# Antibody Fv variants against the RNase A-like domain-containing protein of Serratia

The target is an RNase A-like domain-containing protein from Serratia.

Target sequence: MHGAKAKEELAARLKSTEHLVRKPNAVSSFSNINLAEASISNALKVNKEWIKLWAAGQPRHNLVIAYDTGKVIGYTLFRGSDKLVNATKVKVVLKYETYNGKSYYILTAFPEV

Starting antibody Fv, heavy chain and light chain: VH: DVQLQESGPSLVKPSQTLSLTCSVTGDTFFLEEWSWIRKFPGNRLEYMGFVKSDGKTGYNPSLKSRISITRDTSKNQYYLDLNSVTTEDTATYYCANGIGDYWGQGTLVTVSA VL: DIVLTQSPATLSVTPGNSVSLSCRASQSVIIFLHWYQQKSHESPRLLIKYVRQLQSGIPSRFSGSGSGTDFTLSINSVETEDFGMYFCQQDKGDPVTFGGGTKLEIK

Backbone model:
Amino acid sequence: MHGAKAKEELAARLKSTEHLVRKPNAVSSFSNINLAEASISNALKVNKEWIKLWAAGQPRHNLVIAYDTGKVIGYTLFRGSDKLVNATKVKVVLKYETYNGKSYYILTAFPEV
Amino acid sequence: DVQLQESGPSLVKPSQTLSLTCSVTGDTFFLEEWSWIRKFPGNRLEYMGFVKSDGKTGYNPSLKSRISITRDTSKNQYYLDLNSVTTEDTATYYCANGIGDYWGQGTLVTVSA
Amino acid sequence: DIVLTQSPATLSVTPGNSVSLSCRASQSVIIFLHWYQQKSHESPRLLIKYVRQLQSGIPSRFSGSGSGTDFTLSINSVETEDFGMYFCQQDKGDPVTFGGGTKLEIK
């Protein structure tokens, strides 16, 4: 997804939430699925030991991990702006839940400026 | 950007119920837990309890016979009720999310005859 | 309850020097140990979560270390804006508890 089409899609996502009580201040998208998978995989790898310690403690809260890839992996559009901002960081949100023999899973992931 | 604001009475008489409201605005998409914490004279902090977006609660055992934390998700408001107060409940009361990424400004409640 | 003991209670420091603040837990909290700063007339501010994860907007002169029962908040080259109260908090056990705090003041 490139350029003007990416901006239109993100702007539509912002508009679709405009009347919500808990509306987001920004929306973001990865440039493509390969960058998303690589970025998420790297974030998990770099944080592997910490994720293990977190999960072993039967945590009460989600864990947010981050990784700065050093390159553009996606775009962010802020509410009130008409310009895409390059994102080089990935955030991955892990939820602790004992389900199907697993203790946690990726709830969501997104690029961040 | 998330803002929390406590509201309620600043003076409560012994044996009455202390009732406070936490009003939350902003981008709270990934925030699932809302807590009440109080700070006594002398800088001692006490975690009082929480309510999650799904309605689950947890209370400090020292307060569990007197405390109720509830929510109204349509208003994005969270409530503290503390029954049968004494002068020892005089404190500054804060609402916060989960681990405490965001805090309200705090409201001083004095319990006095 | 898990008791968090902070030491020293008061730490006097000349700006530009480095300090370490201690937090000791009565039983293991693994990595479920977080640090807050509270300045006069302000709400607490989260500095570090999970021992070492520096929060956005917090200067890199702040860092955390430790695991299990012994934890340290370090401030390299203290600035005048850093004076105030510092609290540790654990959320491994029920109830969540805070330490008694360390007051960082100008020498």

All structures here are computed, and every effect on binding is a computational call, based on how a structure prediction model scores the interface, not a measurement. Residues are numbered sequentially along each chain.

## Heavy-chain D27S, F50W and G98H

This variant carries substitutions in all three heavy-chain CDRs: D27S in CDR-H1, F50W in CDR-H2 and G98H in CDR-H3. Together they are expected to hurt binding, so the working design stays as it was. Heavy-chain D27 rests against target P24 and hydrogen-bonds to the backbone of target N25; S27 keeps neither contact. W50 is as marginal near target R60 as F50 was. H98 does gain contact with target H61, including a backbone hydrogen bond, but this does not offset the rest. A likely reason is that serine, smaller and uncharged, cannot replace the aspartate.

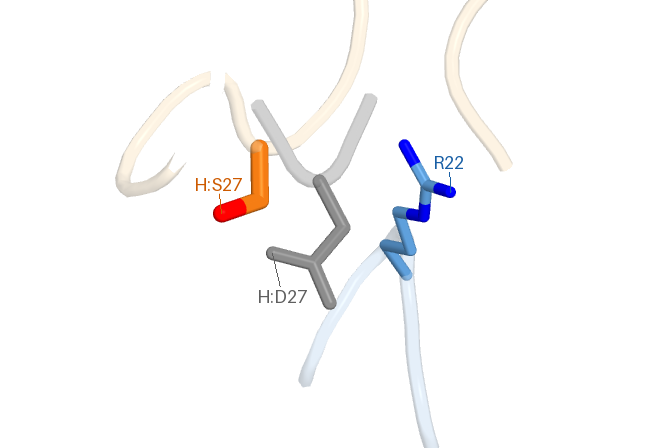
Close-up of heavy-chain D27S near target R22, with the old side chain in gray, the new one in orange and the target in blue. The close-ups each come from a single predicted structure, whose polar contacts are dashed; the description keeps to bonds found in a majority of the models.

## Heavy-chain L31Y, S53G and G98P

L31Y (CDR-H1), S53G (CDR-H2) and G98P (CDR-H3) are combined here. The variant underperforms the working design in silico and is not carried forward. None of the three new residues makes a steady contact with the target, but the old ones offered little either: L31 only grazed target R22, G98 only grazed target H61, and S53 touched nothing. The visible losses are on the other chain, where light-chain Y50 gives up its backbone hydrogen bond to target W50 and light-chain V51 leaves the same tryptophan. The contacts do not show which substitution is responsible.

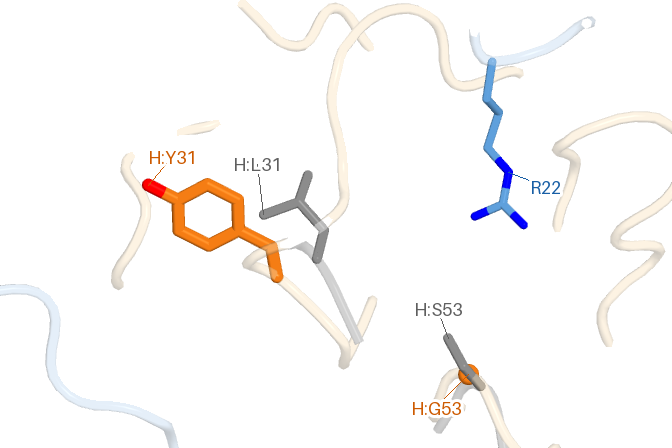
Close-up of heavy-chain L31Y and S53G near target R22.

## Heavy-chain G98R with light-chain R52I and D94Y

One heavy-chain substitution, G98R in CDR-H3, joins two in the light chain, R52I in CDR-L2 and D94Y in CDR-L3. Predicted binding is reduced, and the working design is retained. In that design, light-chain R52 lies against target W50 and light-chain D94 forms a salt bridge with target R60. The model finds no reliable placement for any of the three replacements, so their contacts cannot be read. Part of the loss may come from D94Y, since tyrosine has no negative charge to pair with target R60.

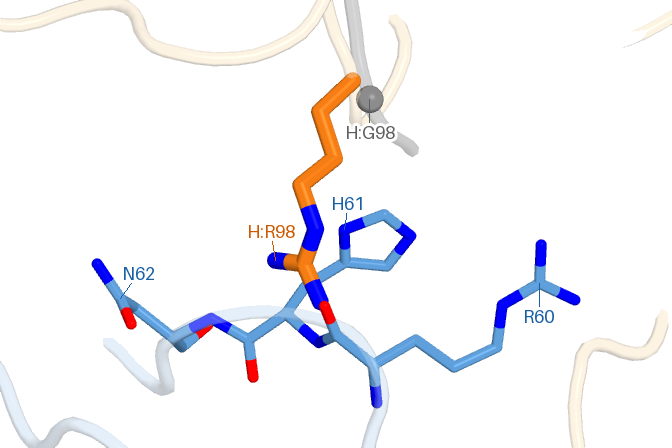
Close-up of heavy-chain G98R, laid onto the earlier design's pose, near target R60, H61 and N62.

## Light-chain I31R and Y50E

Two light-chain positions change: I31R in CDR-L1 and Y50E in CDR-L2. The pair is predicted to be damaging, and neither substitution is kept. I31 sits among target W50, L53 and W54, while Y50 packs against target W54 and L63 and makes a backbone hydrogen bond to W50. With R31 and E50, the model no longer settles on a dependable arrangement. Putting charged side chains against this largely nonpolar surface is a plausible cause, although the two effects are not separated.

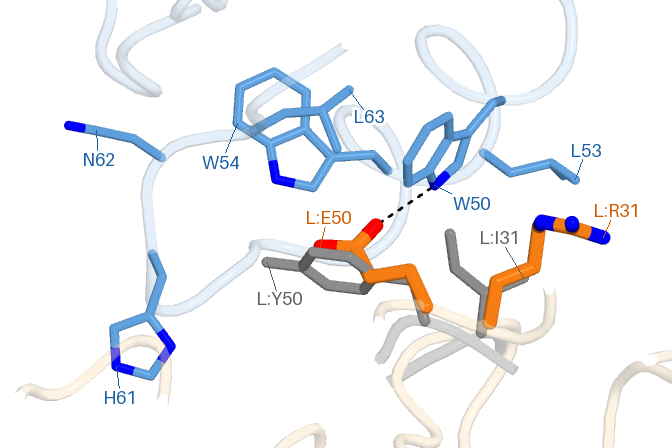
Close-up of light-chain I31R and Y50E near target W50, L53, W54, H61, N62 and L63.

## Light-chain I31Y, Y50H and V96L

This variant takes I31Y (CDR-L1), Y50H (CDR-L2) and V96L (CDR-L3), all in the light chain. It is expected to reduce affinity, so the working design is unchanged. The binding pose shifts. Y31 holds on to target L53 but loses W50 and W54, and H50 touches W50 in place of W54 and L63. L96 remains marginal, as V96 was. Some contacts appear elsewhere, among them a hydrogen bond from heavy-chain E33 to target H61, while light-chain F32 loses target W54. The weaker hold on W54 probably matters, though the shift blurs the contribution of each substitution.

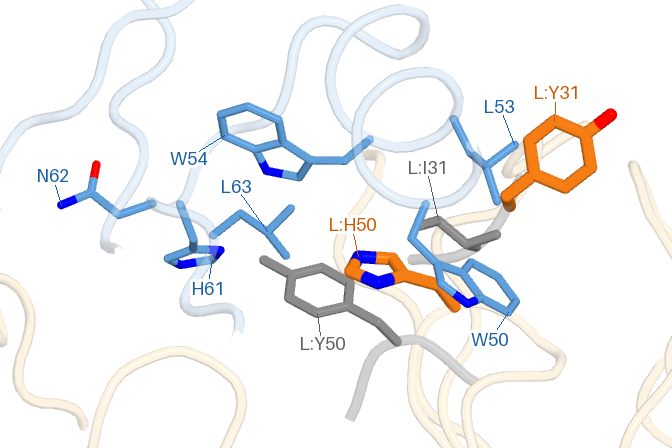
Close-up of light-chain I31Y and Y50H near target W50, L53, W54, H61, N62 and L63.

## Heavy-chain F50L with light-chain F32R

F50L in CDR-H2 is paired with F32R in CDR-L1. The result is a predicted loss of binding, and both substitutions are dropped. Heavy-chain F50 makes only slight contact with target R60, whereas light-chain F32 packs against target W54, G57 and P59. Neither replacement is placed with confidence. Light-chain F32R is the more likely culprit, because it exchanges an aromatic ring beside a tryptophan and a proline for a flexible, charged chain.

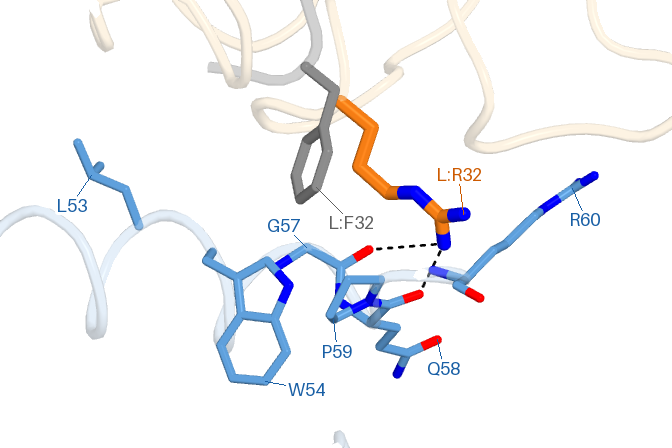
Close-up of light-chain F32R near target L53, W54, G57, Q58, P59 and R60.

## Heavy-chain I99S with light-chain Q53E

I99S changes CDR-H3 and Q53E changes CDR-L2. This variant outperforms its predecessor in silico, and both substitutions enter the working design. S99 still packs on target H61, as I99 did. Light-chain E53 goes from marginal contact to packing on target V64 and hydrogen-bonding to its backbone. The pose shifts too: heavy-chain G98 gains a backbone hydrogen bond to target H61, heavy-chain Y102 packs on target R22, and light-chain Y50 trades its backbone bond to W50 for a side-chain bond to the backbone of H61. The new glutamate bond probably contributes, but the two substitutions are not tested apart.

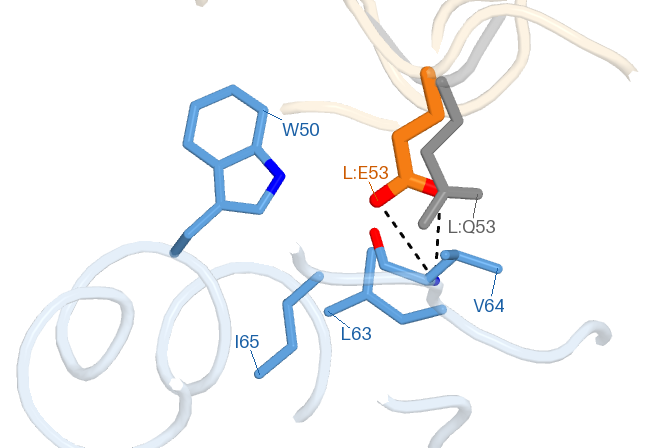
Close-up of light-chain Q53E, with the old binder laid onto the new pose, near target W50, L63, V64 and I65.

## Heavy-chain G98S and D101E with light-chain R52K

Here G98S and D101E alter CDR-H3, and R52K alters CDR-L2. The combination is expected to hurt, so the working design carries on without it. S98 loses the backbone hydrogen bond to target H61 that G98 made, and E101 loses the one D101 made to target R22. Light-chain K52 stays against target W50 but gives up a hydrogen bond to target N47. Lysine keeps the positive charge of arginine, so charge alone does not explain the result; the lost hydrogen bonds are a more likely reason.

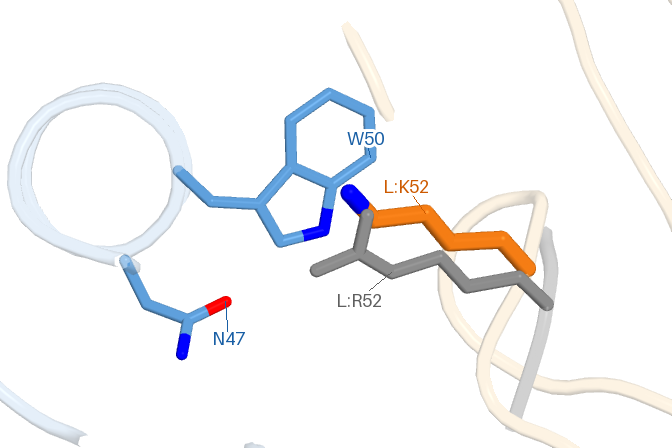
Close-up of light-chain R52K near target N47 and W50.

## Heavy-chain D101E with light-chain I31L and K92T

D101E, in CDR-H3, now appears with I31L in CDR-L1 and K92T in CDR-L3. Predicted binding falls sharply, and nothing is carried forward. Light-chain L31 touches the same target residues as I31 did (W50, L53 and W54), and position 92 has no steady contact before or after. The one recorded loss is the backbone hydrogen bond from heavy-chain D101 to target R22. That loss may contribute, but the contacts do not account for so large a drop.

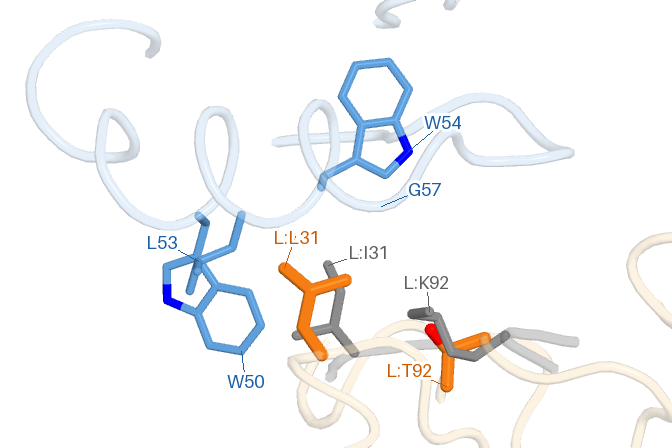
Close-up of light-chain I31L and K92T near target W50, L53, W54 and G57.

## Heavy-chain G98L with light-chain F32H and D91Q

G98L falls in CDR-H3, F32H in CDR-L1 and D91Q in CDR-L3. This variant is predicted to be advantageous, and all three substitutions join the working design. Light-chain H32 keeps its packing on target W54 and P59 and adds a hydrogen bond to the backbone of W54. Light-chain Q91 packs on target R60 and hydrogen-bonds to target H61, both of which D91 only grazed. Heavy-chain L98 gives up the backbone bond to H61, yet heavy-chain D1 and G100 gain contacts at target L20, V21 and R22. Histidine, both aromatic and polar, can plausibly pack and hydrogen-bond at once, but the gain belongs to the set.

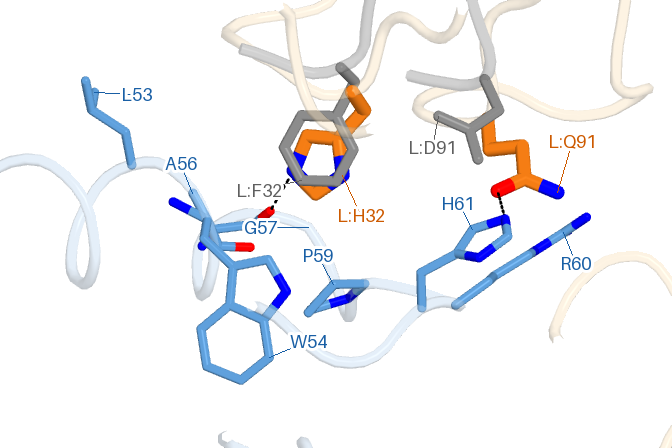
Close-up of light-chain F32H and D91Q near target L53, W54, A56, G57, P59, R60 and H61.

## Heavy-chain Y102Q with light-chain I31V and V96T

The substitutions are Y102Q in CDR-H3, I31V in CDR-L1 and V96T in CDR-L3. The variant underperforms in silico, leaving the working design in place. Heavy-chain Q102 hardly meets target R22, which Y102 packed against, and the neighboring G100 and D101 lose their backbone hydrogen bonds to the same arginine. Light-chain V31 still reaches target W50 and L53 but not W54, perhaps because valine is smaller than isoleucine. Position 96 stays marginal throughout.

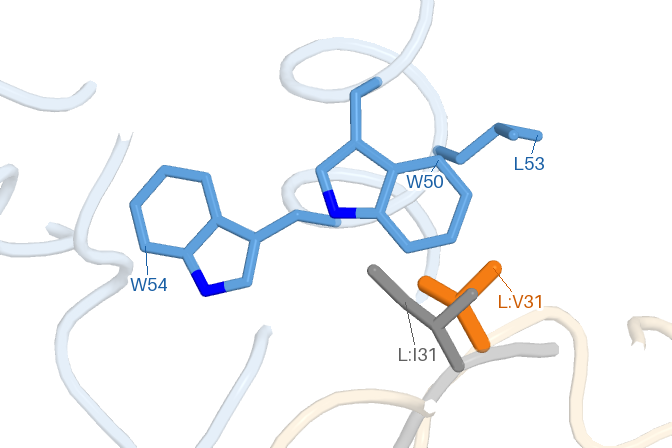
Close-up of light-chain I31V near target W50, L53 and W54.

## Heavy-chain S99D and G100S with light-chain R52F

S99D and G100S sit side by side in CDR-H3, while R52F is in CDR-L2. Together they are predicted to be severely damaging, and the working design is kept. The pose moves. Heavy-chain S100 lacks the backbone hydrogen bond that G100 made to target R22, and heavy-chain D1 lets go of target L20 and V21. Heavy-chain D99 makes only weak contacts, and light-chain F52 still packs on target W50. Heavy-chain F30 and E32 find new partners, without compensating. Losing the anchoring around R22 is a reasonable suspect, though no single substitution can be blamed.

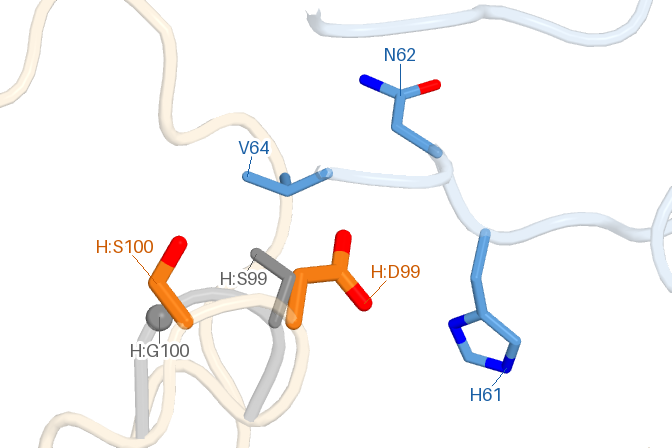
Close-up of heavy-chain S99D and G100S, with the old binder laid onto the new pose, near target H61, N62 and V64.

## Light-chain Y50L, E53Y and Q91L

Three light-chain residues change at once: Y50L and E53Y in CDR-L2, and Q91L in CDR-L3. Affinity is expected to be greatly reduced, and none of the three is adopted. In the working design, Y50 packs on target W54, H61 and L63 and hydrogen-bonds to W54 and to the backbone of H61; E53 bonds to the backbone of V64; Q91 bonds to H61. The model cannot place the replacements reliably. Leucine side chains cannot form hydrogen bonds, which probably explains part of the loss.

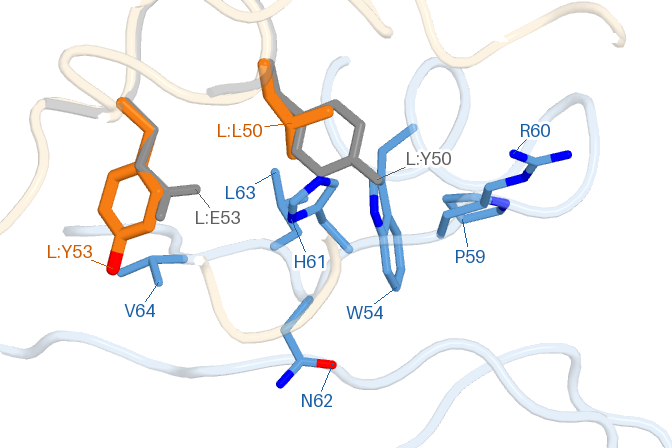
Close-up of light-chain Y50L and E53Y, laid onto the earlier design's pose, near target W54, P59, R60, H61, N62, L63 and V64.

## Heavy-chain F30D with light-chain Y50F and Q55V

F30D is in CDR-H1; Y50F and Q55V are in CDR-L2. The variant is expected to enhance affinity, and all three substitutions become part of the working design. Heavy-chain F30 had no steady contact, whereas D30 forms a salt bridge with target K95, a natural match of opposite charges. Light-chain F50 loses the hydrogen bonds of Y50 but keeps its packing on target W54, H61 and L63 and adds P59. Position 55 touches nothing in either form. How much each substitution gives is not resolved.

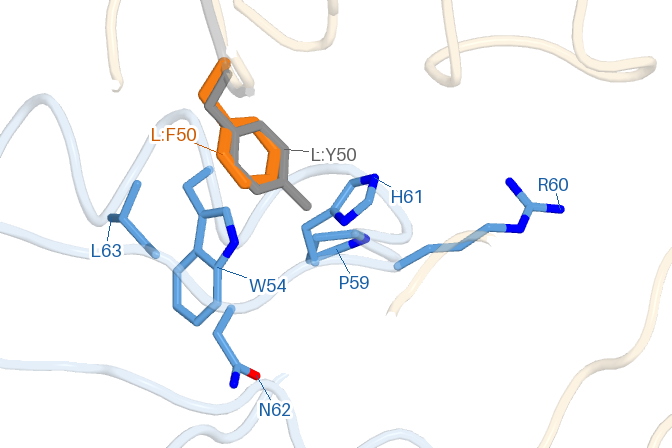
Close-up of light-chain Y50F near target W54, P59, R60, H61, N62 and L63.

## Heavy-chain S99P and G100E

Both substitutions, S99P and G100E, lie in CDR-H3. Predicted binding is essentially unchanged: the pair is tolerated but brings no gain, so it is not carried forward. P99 keeps the backbone hydrogen bond to target H61 and adds packing on target R60, and E100 keeps the backbone bond to target R22. Against this, heavy-chain D30 loses its salt bridge with target K95 and light-chain Q91 no longer packs on R60. Gains and losses may simply cancel.

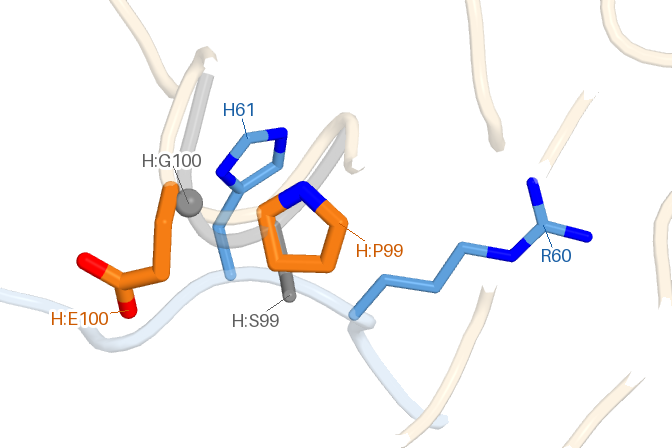
Close-up of heavy-chain S99P and G100E near target R60 and H61.

## Heavy-chain Y102W with light-chain F50Y

Y102W enlarges an aromatic residue in CDR-H3, and F50Y restores the earlier tyrosine in CDR-L2. Predicted binding is reduced, and the working design keeps Y102 and F50. Heavy-chain W102 still packs on target R22. Light-chain Y50 regains its hydrogen bonds to target W54 and the backbone of H61 but loses P59, and heavy-chain E33 no longer packs on target R60. The regained bonds evidently do not make up for the other changes, and the contacts do not say which substitution costs more.

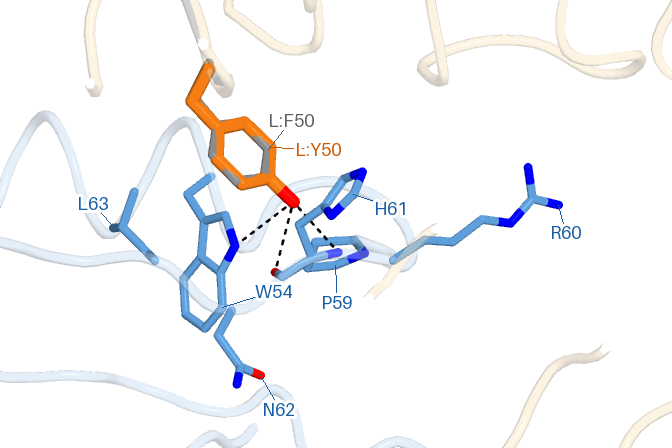
Close-up of light-chain F50Y near target W54, P59, R60, H61, N62 and L63.

## Heavy-chain L98T and S99E

L98T and S99E are adjacent in CDR-H3. This variant is predicted to be strongly damaging and is set aside. Heavy-chain E99 keeps the backbone hydrogen bond to target H61 and even packs on it, while T98 is as marginal as L98. The losses lie nearby: the heavy-chain D30 salt bridge with target K95, the G100 backbone bond to target R22, and the packing of light-chain Q91 on target R60. The missing R22 bond may matter most, since the S99P and G100E variant loses the other two without a predicted penalty.

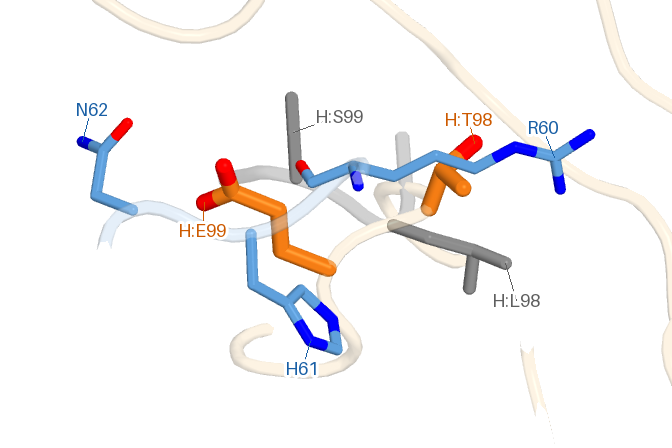
Close-up of heavy-chain L98T and S99E near target R60, H61 and N62.

## Final design

The best design overall is the one reached with heavy-chain F30D and light-chain Y50F and Q55V. It also carries heavy-chain G98L and I99S and light-chain F32H, Q53E and D91Q, and its predicted binding is far better than that of the starting Fv.

Final antibody Fv, heavy chain and light chain: VH: DVQLQESGPSLVKPSQTLSLTCSVTGDTFDLEEWSWIRKFPGNRLEYMGFVKSDGKTGYNPSLKSRISITRDTSKNQYYLDLNSVTTEDTATYYCANLSGDYWGQGTLVTVSA VL: DIVLTQSPATLSVTPGNSVSLSCRASQSVIIHLHWYQQKSHESPRLLIKFVRELVSGIPSRFSGSGSGTDFTLSINSVETEDFGMYFCQQQKGDPVTFGGGTKLEIK

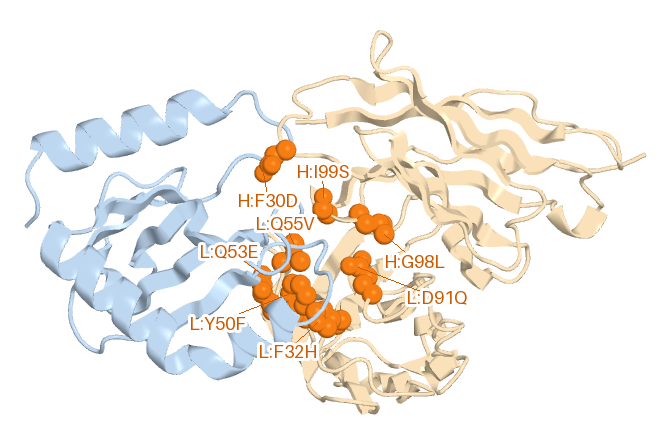
The whole final complex, with the target in pale blue, the binder in pale orange and the side chains that differ from the start as orange spheres.

## What this target wants from a binder

The predictions favor a light chain that covers the target's W50, L53 and W54 with nonpolar and aromatic side chains. Isoleucine at light-chain 31 outlasts arginine, tyrosine, leucine and valine, each tried alongside other substitutions. At light-chain 50, phenylalanine is favored; glutamate, histidine and leucine all appear in weaker variants, as does the return to tyrosine. Light-chain 32 suits histidine, which packs and hydrogen-bonds, better than arginine. Arginine at light-chain 52 is worth keeping, since isoleucine, lysine and phenylalanine all coincide with losses.

Around this patch, polar groups are favored where they have a partner: glutamate at light-chain 53 for the backbone of V64, and glutamine at light-chain 91 for R60. Acids suit the target's basic residues, as with heavy-chain D30 facing K95, though that salt bridge does not appear to be essential.

In CDR-H3, the predictions favor preserving the backbone hydrogen bonds to R22 and H61. Heavy-chain D101 and Y102 are best left alone, and serine at position 99 is safer than aspartate or glutamate. Leucine is the only replacement for G98 found in an improved variant. What to avoid, above all, is charge against the tryptophans and any CDR-H3 change that loosens the hold on R22. Because nearly every substitution was tested in company, these remain preferences to check one at a time.